# Designing a minibinder for a Spiroplasma KH domain

The target is a KH domain-containing protein from Spiroplasma.

Target sequence: MYVTLLERLIEPILLDKICEVEIRELVEKNHYDLILMVPKSLISVLIGKKGNTIRALSTIIESKAYLENNTIKLVINEF

Starting binder: QELLKRALSLTGFISIAKQAIRYFKQIRLIEAGKPGEFEIKDEEDRQIAKDSLPQLGAKLAELVGRLEGMLDRFEAAKVELAKLEAAAHN

The predicted pose of the binder on its target:
């Protein structure tokens, strides 16, 4: 379940603010859509400089899905 | 907070994550027929690059597993901290 992996990856970044985000997972066959809902005050922290943080998170999750013969897409949205 | 810092070495985690990202990107380039920055035009050479995929996949699996193990230890430290905080209030 990729929601749990995403939560575990972002929790060290957000710590006690992890309760302010929401993650939704939509599944169709072997394809997963993860939607990370974030308040405006936290969006820049999770995107990171030049988008490096969100890109690293996406790539790690895509790597896990690849190893399990699944595909996944991560989208970050503002509430 | 001090316990959580001991449970997860951010420097070590970031280093392993960067390695995993490198291997995954290499795997995707090989699958697309473009290992590195150049397209391999010779079919035999392209097959040699694709023959490395199982080894690259095994290394990726090892690195992802190490990242998950570090996250497991972080979660365990969180649970222990919550128990200690609950006991202090009782």
């Amino acid at each position: 379940m990729y929601v749990t992996l995403l939560e575990r990856l972002i929790e060290p970044i957000l710590l006690d603010k992890i309760c302010e985000v929401e993650i939704r997972e939509l599944v169709e066959k072997n394809h997963y859509d993860l939607i990370l809902m974030v308040p405006k005050s936290l969006i820049s922290v999770l995107i990171g400089k030049k988008g490096n943080t969100i890109r690293a998170l996406s790539t790690i999750i895509e790597s896990k899905a690849y190893l399990e013969n699944n595909t996944i897409k991560l989208v970050i949205n503002e509430f | 907070q001090e316990l959580l810092k001991r449970a997860l070495s951010l420097t070590g985690f970031i280093s392993i994550a960067k390695q995993a990202i490198r291997y995954f990107k290499q795997i995707r380039l090989i699958e697309a027929g473009k290992p590195g920055e150049f397209e391999i035009k010779d079919e035999e050479d392209r097959q040699i690059a694709k023959d490395s995929l199982p080894q690259l996949g095994a290394k990726l699996a090892e690195l992802v597993g190490r990242l998950e193990g570090m996250l497991d230890r972080f979660e365990a430290a969180k649970v222990e901290l919550a128990k200690l905080e609950a006991a202090a209030h009782n």

All structures and changes in binding described here are a computer model's predictions, not laboratory observations.

## The helices facing target I60 and L67

Q: What do the binder replacements L60F, V64A and D72R do? At the start, L60 rests on target S63 and L67, V64 also meets L67, and D72 forms a salt bridge with target R8.

A: They are expected to hurt badly, so the starting binder remains the parent, the best design so far. The model cannot place the variant reliably. Possibly alanine leaves a gap while arginine repels target R8.

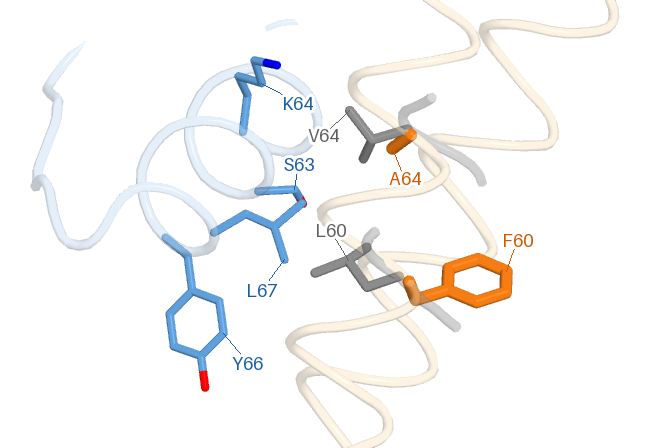
L60F and V64A laid onto the parent's pose near target S63 and L67, with old side chains gray, new ones orange and target residues blue. Each close-up shows one of several predicted models, with close polar atoms joined by dashes; only those that persist from model to model count as bonds in the text.

Q: What about I21A with L67V? Binder I21 lies against target A56 and T59, while binder L67 has no lasting contact.

A: The modelled interaction gets much stronger, and this becomes the parent. A21 only grazes target T59, and V67 meets target I60. Binder F13 gains target A56 and L57, and binder L10 gains target I13, although binder F24 loses target S63. The smaller side chains may let the helices settle closer, but neither can be credited alone.

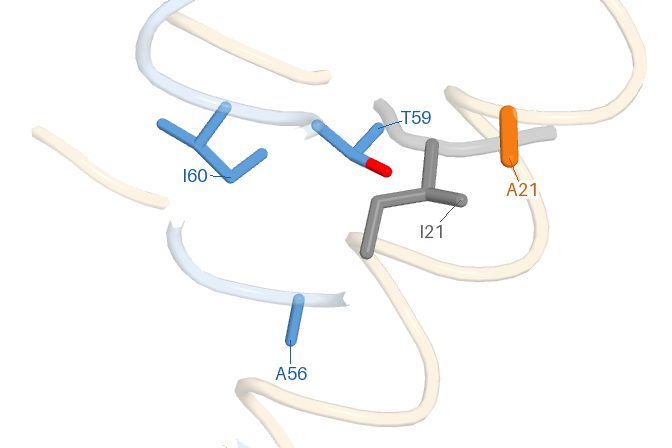
I21A beside target A56, T59 and I60.

## Around target R8, L9 and A56

Q: How do A17S and L71R fare? Binder A17 touches target A56 and I60, and binder L71 touches target R8 and L9.

A: This step scores far below the parent. S17 keeps both contacts. R71 hydrogen-bonds to the target R8 backbone, reaches P12 and pairs with E11, but leaves L9. The new polar bonds may not repay the loss of nonpolar packing.

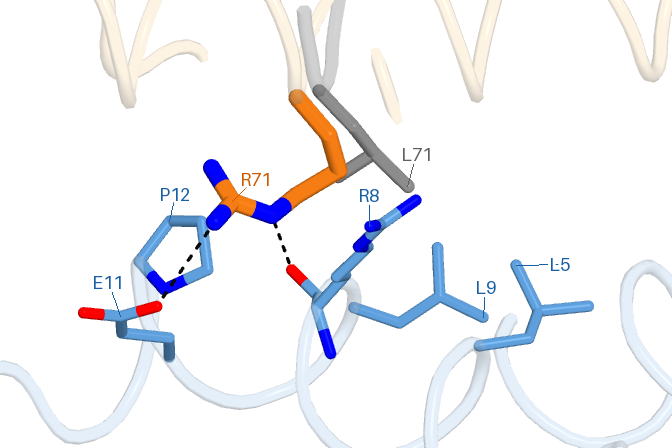
L71R among target R8, L9, E11 and P12.

Q: What follows from R6Y, F24H and L71F? Binder R6 hydrogen-bonds to the target P12 backbone and touches L15, F24 meets target E62 and Y66, and L71 meets target R8 and L9.

A: The combination is predicted to be harmful. H24 adds a hydrogen bond to target S63 and F71 adds target P12, but Y6 has no stable partner and binder F13 loses target L9. Those losses probably outweigh the gains.

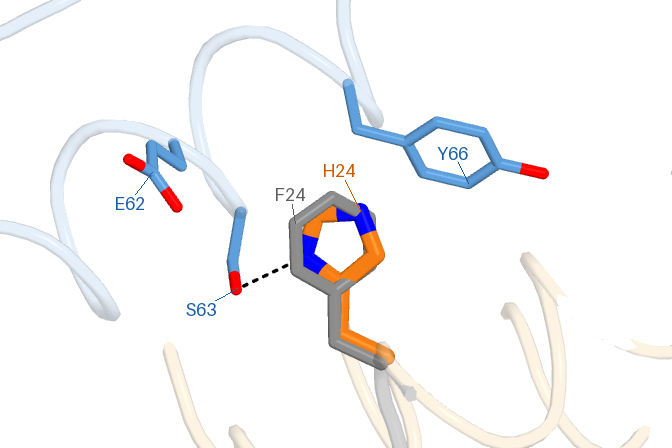
F24H next to target E62, S63 and Y66.

Q: And I14V, E31W and L71K? Binder I14 touches target N52, E31 hydrogen-bonds to target Y66, and L71 covers target R8 and L9.

A: The modelled interaction gets much weaker, with no dependable binding geometry. Tryptophan cannot accept a hydrogen bond as glutamate does, and lysine would bring charge near oily target L9; either could contribute.

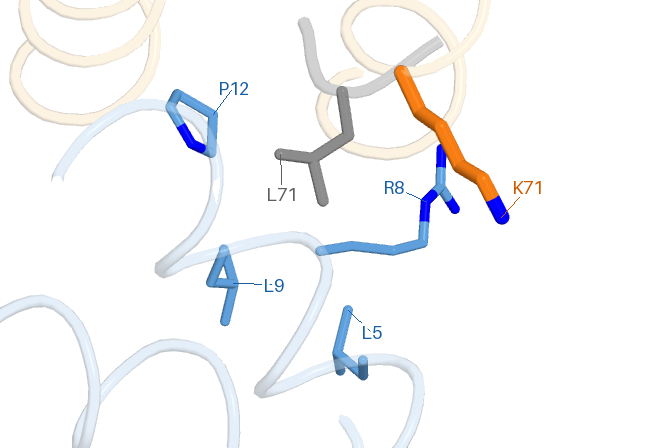
L71K laid onto the parent's pose near target L5, R8, L9 and P12.

Q: What do two histidines, A17H and K78H, do? Binder A17 faces target A56 and I60, and K78 forms a salt bridge with target E11.

A: They are expected to hurt greatly. H17 trades target I60 for T59, and H78 loses the bridge, though binder E75 gains one with target R8. A ring may fit poorly at position 17, and mostly neutral histidine is a poor substitute for charged lysine.

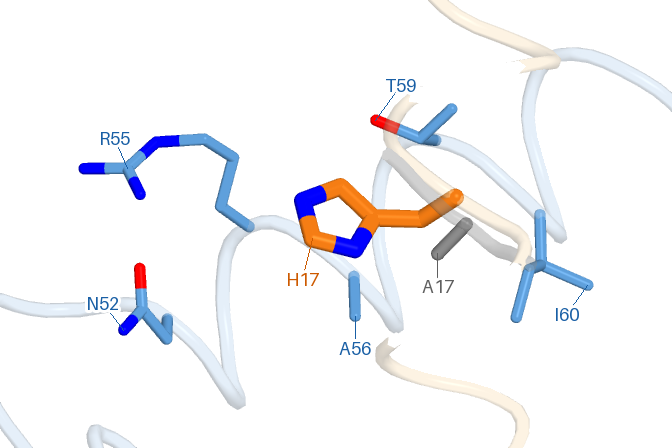
A17H near target A56, T59 and I60.

Q: What if one side chain grows and another shrinks, with A20I and L71A? Binder A20 skims target T59 and I60, while L71 lies on target R8 and L9.

A: The pair scores far below the parent. I20 settles on target T59, but A71 reaches only target R8. Uncovering target L9 may cost more than the added contacts return.

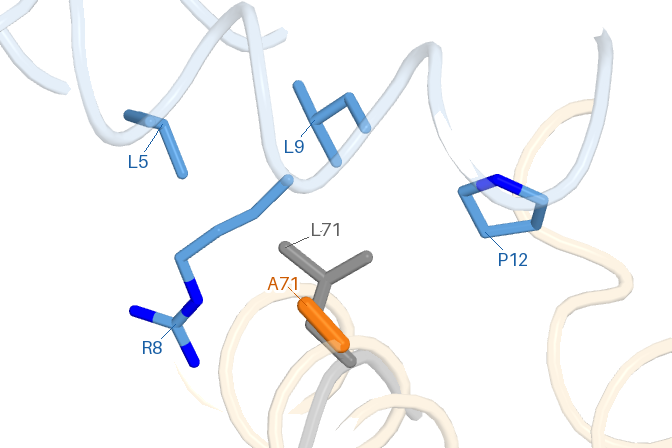
L71A beside target L5, R8, L9 and P12.

## Target P12 and the stretch from S63 to L67

Q: How do K18L, V67F and F74R compare with the parent? Binder K18 brushes target N52, V67 meets target I60, and F74 covers target E11, P12 and L15.

A: They are predicted to be very harmful, and the complex has no clear arrangement. Phenylalanine may crowd position 67, while arginine gives up a ring suited to stacking on proline.

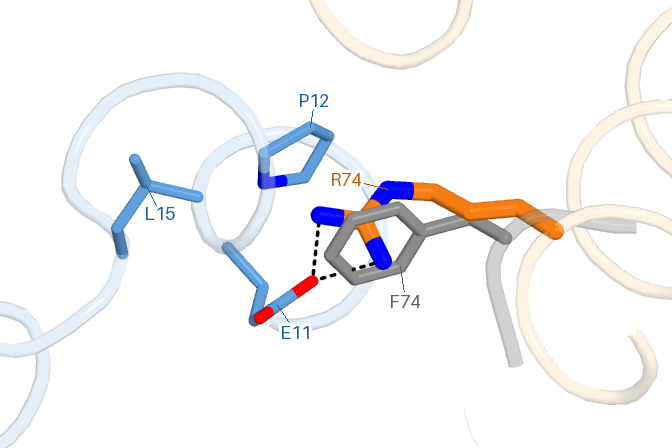
F74R by target E11, P12 and L15.

Q: What happens with F24W, L60Y and D72A? Binder F24 touches target E62 and Y66, L60 touches target S63 and L67, and D72 pairs with target R8.

A: The modelled interaction gets far weaker, and no contacts can be read with confidence. Two enlarged side chains might crowd the same target helix, but this step cannot separate that from removing the salt bridge.

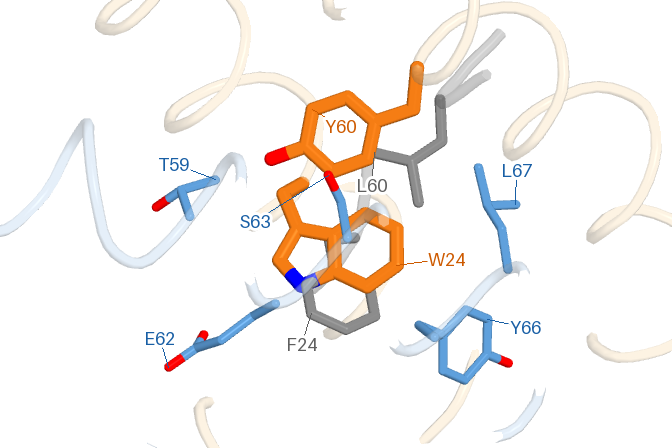
F24W and L60Y near target E62, S63, Y66 and L67.

Q: What about F13W, L60G and E68D? Binder F13 sits among target L9, A56, L57 and I60, L60 meets target S63 and L67, and E68 bridges to target K64.

A: This step is expected to hurt severely and leaves the binder's placement uncertain. Tryptophan may overfill the nonpolar pocket, and glycine both removes packing and tends to loosen a helix.

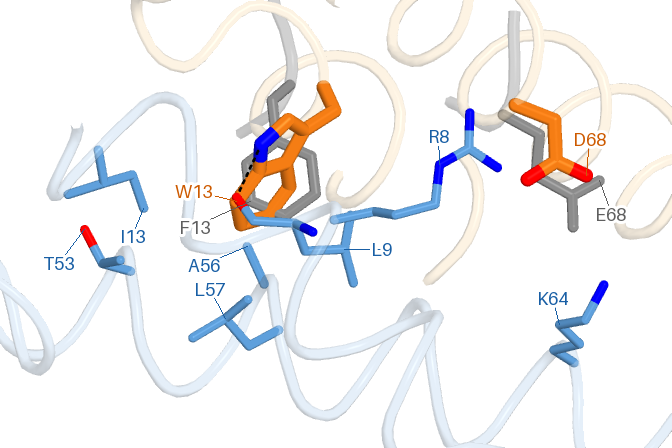
F13W and E68D with target R8, L9, A56, L57 and K64.

Q: Where do I27T, L60F and F74Y land? Binder I27 leans on target Y66, L60 on target S63 and L67, and F74 on target E11, P12 and L15.

A: The variant scores far below the parent, without a trustworthy structure to explain why. New hydroxyls at packed positions and extra bulk at position 60 are plausible causes.

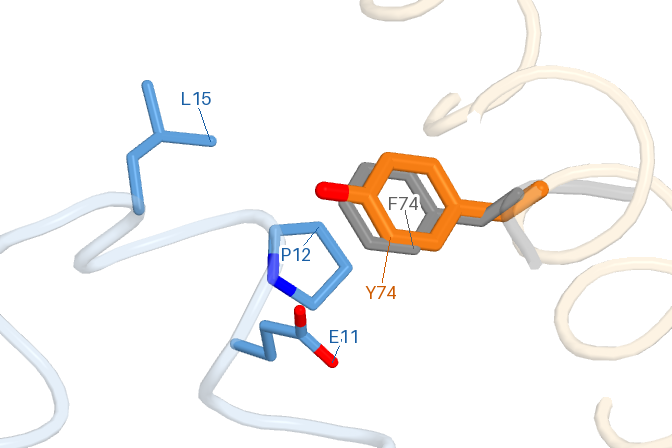
F74Y against target E11, P12 and L15.

## The nonpolar patch around target L9 and I60

Q: What do R6K, F13M and F38E change? Binder R6 holds target P12 and L15, F13 contacts target L9, A56, L57 and I60, and loop residue F38 has no regular target partner.

A: Together they are predicted to be harmful. Neither K6 nor E38 keeps a contact, and M13 only brushes target L9 and L57. Flexible methionine probably fills the pocket less well than phenylalanine, and losing arginine's backbone hydrogen bond may add to the cost.

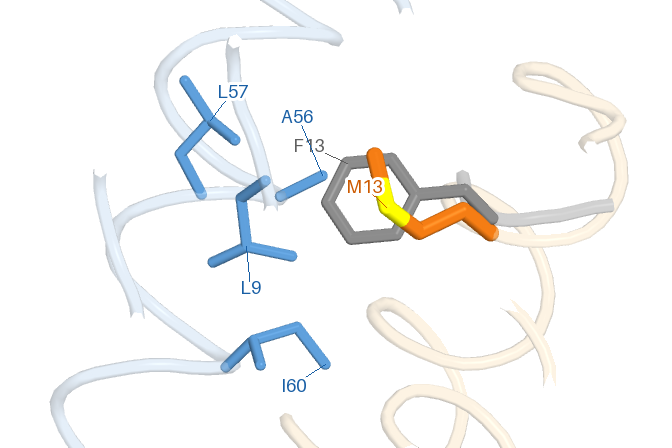
F13M among target L9, A56, L57 and I60.

Q: How about A21L, L60W and L71T? Binder A21 grazes target T59, L60 rests on target S63 and L67, and L71 on target R8 and L9.

A: The modelled interaction gets much weaker, and no reliable complex emerges. Bulk at positions 21 and 60 could hold the helices away, while threonine may be too short to cover target L9.

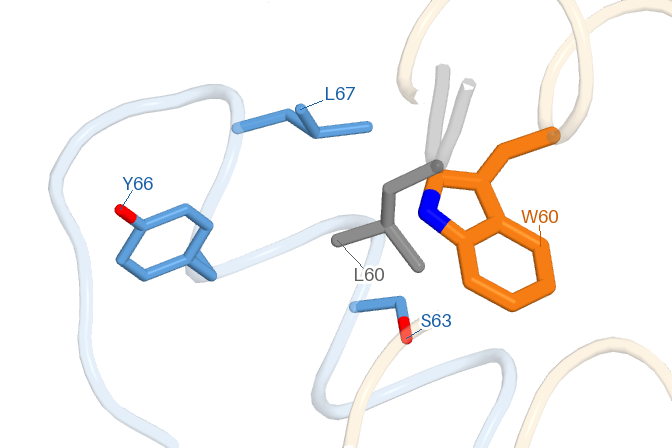
L60W laid onto the parent's pose beside target S63, Y66 and L67.

Q: What comes of F13Y, A17L and L60F? Binder F13 and A17 share target A56 and I60, F13 also reaches target L9 and L57, and L60 meets target S63 and L67.

A: This step scores below the parent. The binder shifts: Y13 hydrogen-bonds to the target L9 backbone and touches P12, L17 skims the pocket, and F60 keeps only target S63. Binder K18 and A21 gain contacts, but binder I27 and E31 lose target Y66. The larger side chains seem to force a less favorable seating.

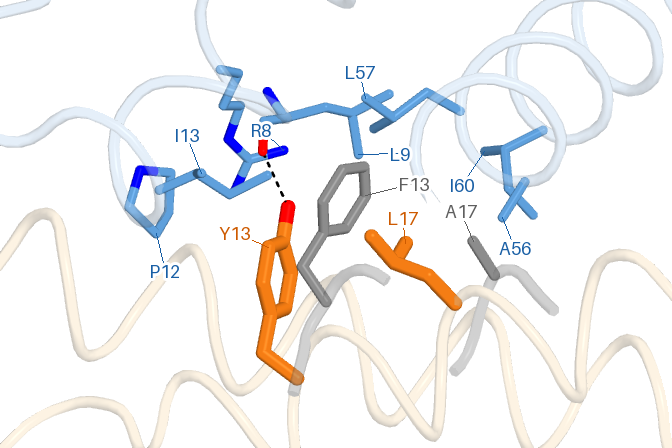
F13Y and A17L near target L9, P12, A56 and I60, with the old binder laid onto the new pose.

Q: What do V64H and L71D do? Binder V64 touches target S63, K64 and L67, and L71 touches target R8 and L9.

A: They are expected to hurt a great deal. H64 hydrogen-bonds to target S63 and the backbone of target I60 and K64. D71 bridges to target R8 but leaves L9, and binder D72 loses its own bridge. Again, polar bonds appear to be a poor exchange for nonpolar packing.

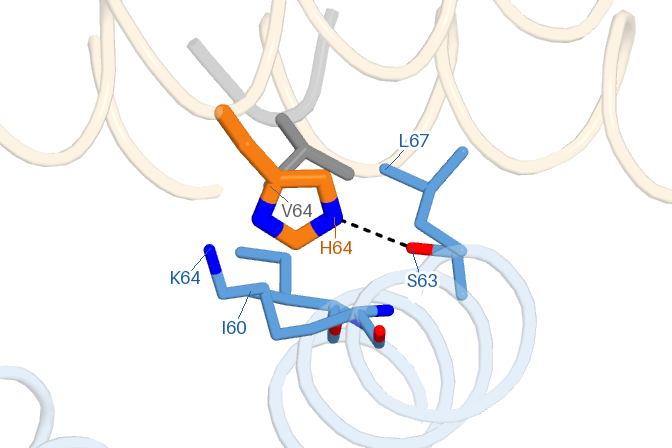
V64H among target I60, S63, K64 and L67.

## Target Y66 and the charged rim

Q: How do Q1S, F24L and G57Q fare? Binder Q1 has no lasting contact, F24 lies on target E62 and Y66, and G57 just reaches target L67.

A: They are predicted to be helpful, and the variant becomes the parent. S1 stays free, L24 keeps both partners, and Q57 presses against target Y66 and hydrogen-bonds to it. That contact is a likely contributor, and glutamine suits a helix better than glycine, but no variant isolates this replacement.

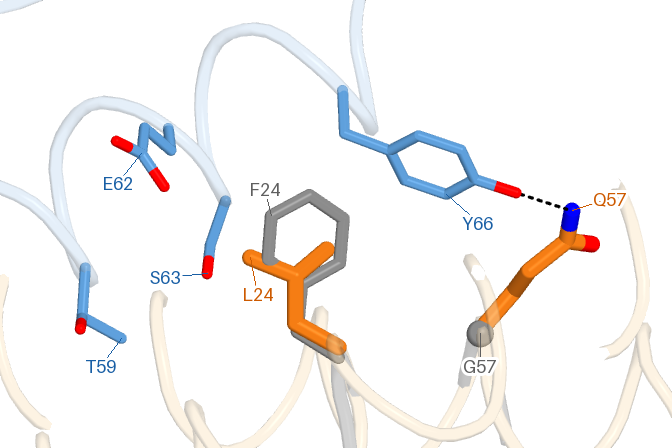
F24L and G57Q around target E62, S63 and Y66.

Q: What about A17E with E31D? Binder A17 sits on target A56 and I60, and E31 hydrogen-bonds to target Y66.

A: The pair scores far below the new parent. E17 hydrogen-bonds to target T59 but leaves I60, and the shorter D31 loses its bond. Binder L10, F13 and I14 also shed contacts, suggesting that a larger, charged residue at position 17 disturbs its neighbors.

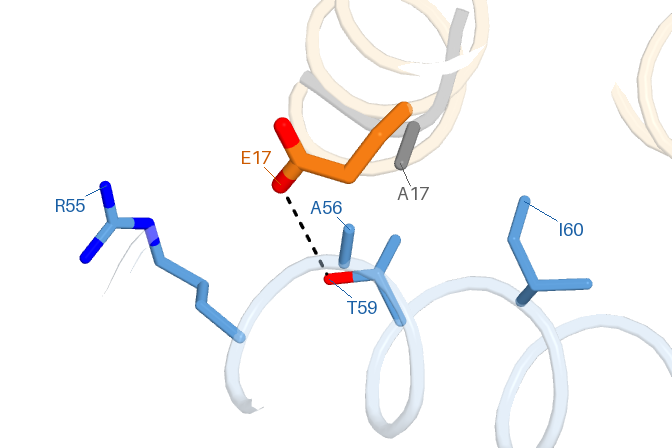
A17E near target R55, A56, T59 and I60.

Q: What follows from I27V, E68N and D72A? Binder I27 touches target Y66, while E68 and D72 form salt bridges with target K64 and R8, respectively.

A: The step is predicted to be harmless but no real gain, so the parent stays. V27 still meets target Y66, N68 grazes target L5 and R8, and A72 grazes R8. Both bridges disappear, which suggests they add little, perhaps because water competes for their charges.

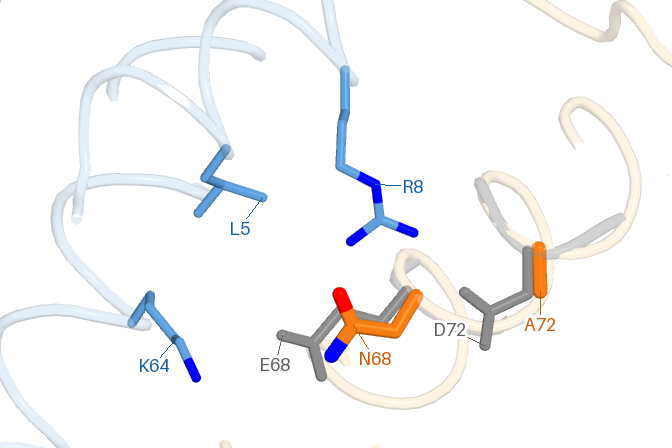
E68N and D72A beside target L5, R8 and K64.

## The whole interface

The best design overall carries I21A and L67V, then Q1S, F24L and G57Q, and its modelled interaction is far stronger than the starting binder's.

Final binder: SELLKRALSLTGFISIAKQAARYLKQIRLIEAGKPGEFEIKDEEDRQIAKDSLPQLQAKLAELVGRVEGMLDRFEAAKVELAKLEAAAHN

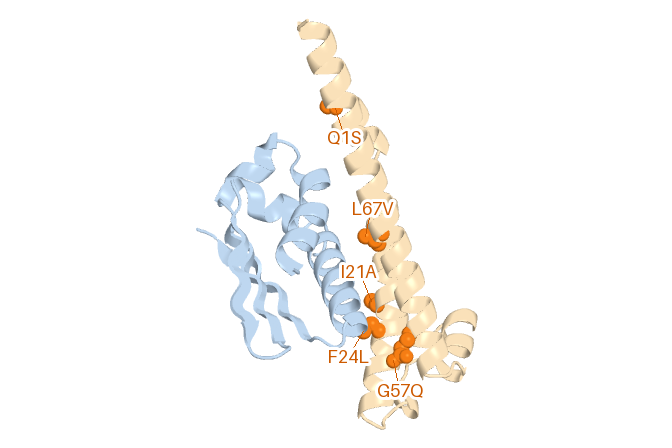
The final complex, with the target pale blue, the binder pale orange and side chains that differ from the start as orange spheres.

Since replacements come in groups, the preferences of single positions are inferences. The predictions favor a closely fitted nonpolar center: binder F13 among target L9, A56, L57 and I60, small alanines at binder positions 17 and 21, and binder V67 on target I60. They also favor binder L71 over target L9, binder F74 over target P12, and binder L60 and V64 against target S63 and L67.

At the edge, they favor surrounding target Y66 with aliphatic side chains at binder positions 24 and 27 and hydrogen bonds from binder E31 and Q57. Binder R6 and K78 seem worth keeping, whereas the salt bridges from binder positions 68 and 72 look dispensable. The predictions disfavor larger or polar residues at binder position 17, aromatic rings or glycine at 60, and charged or short side chains at 71, even when a new hydrogen bond or salt bridge forms.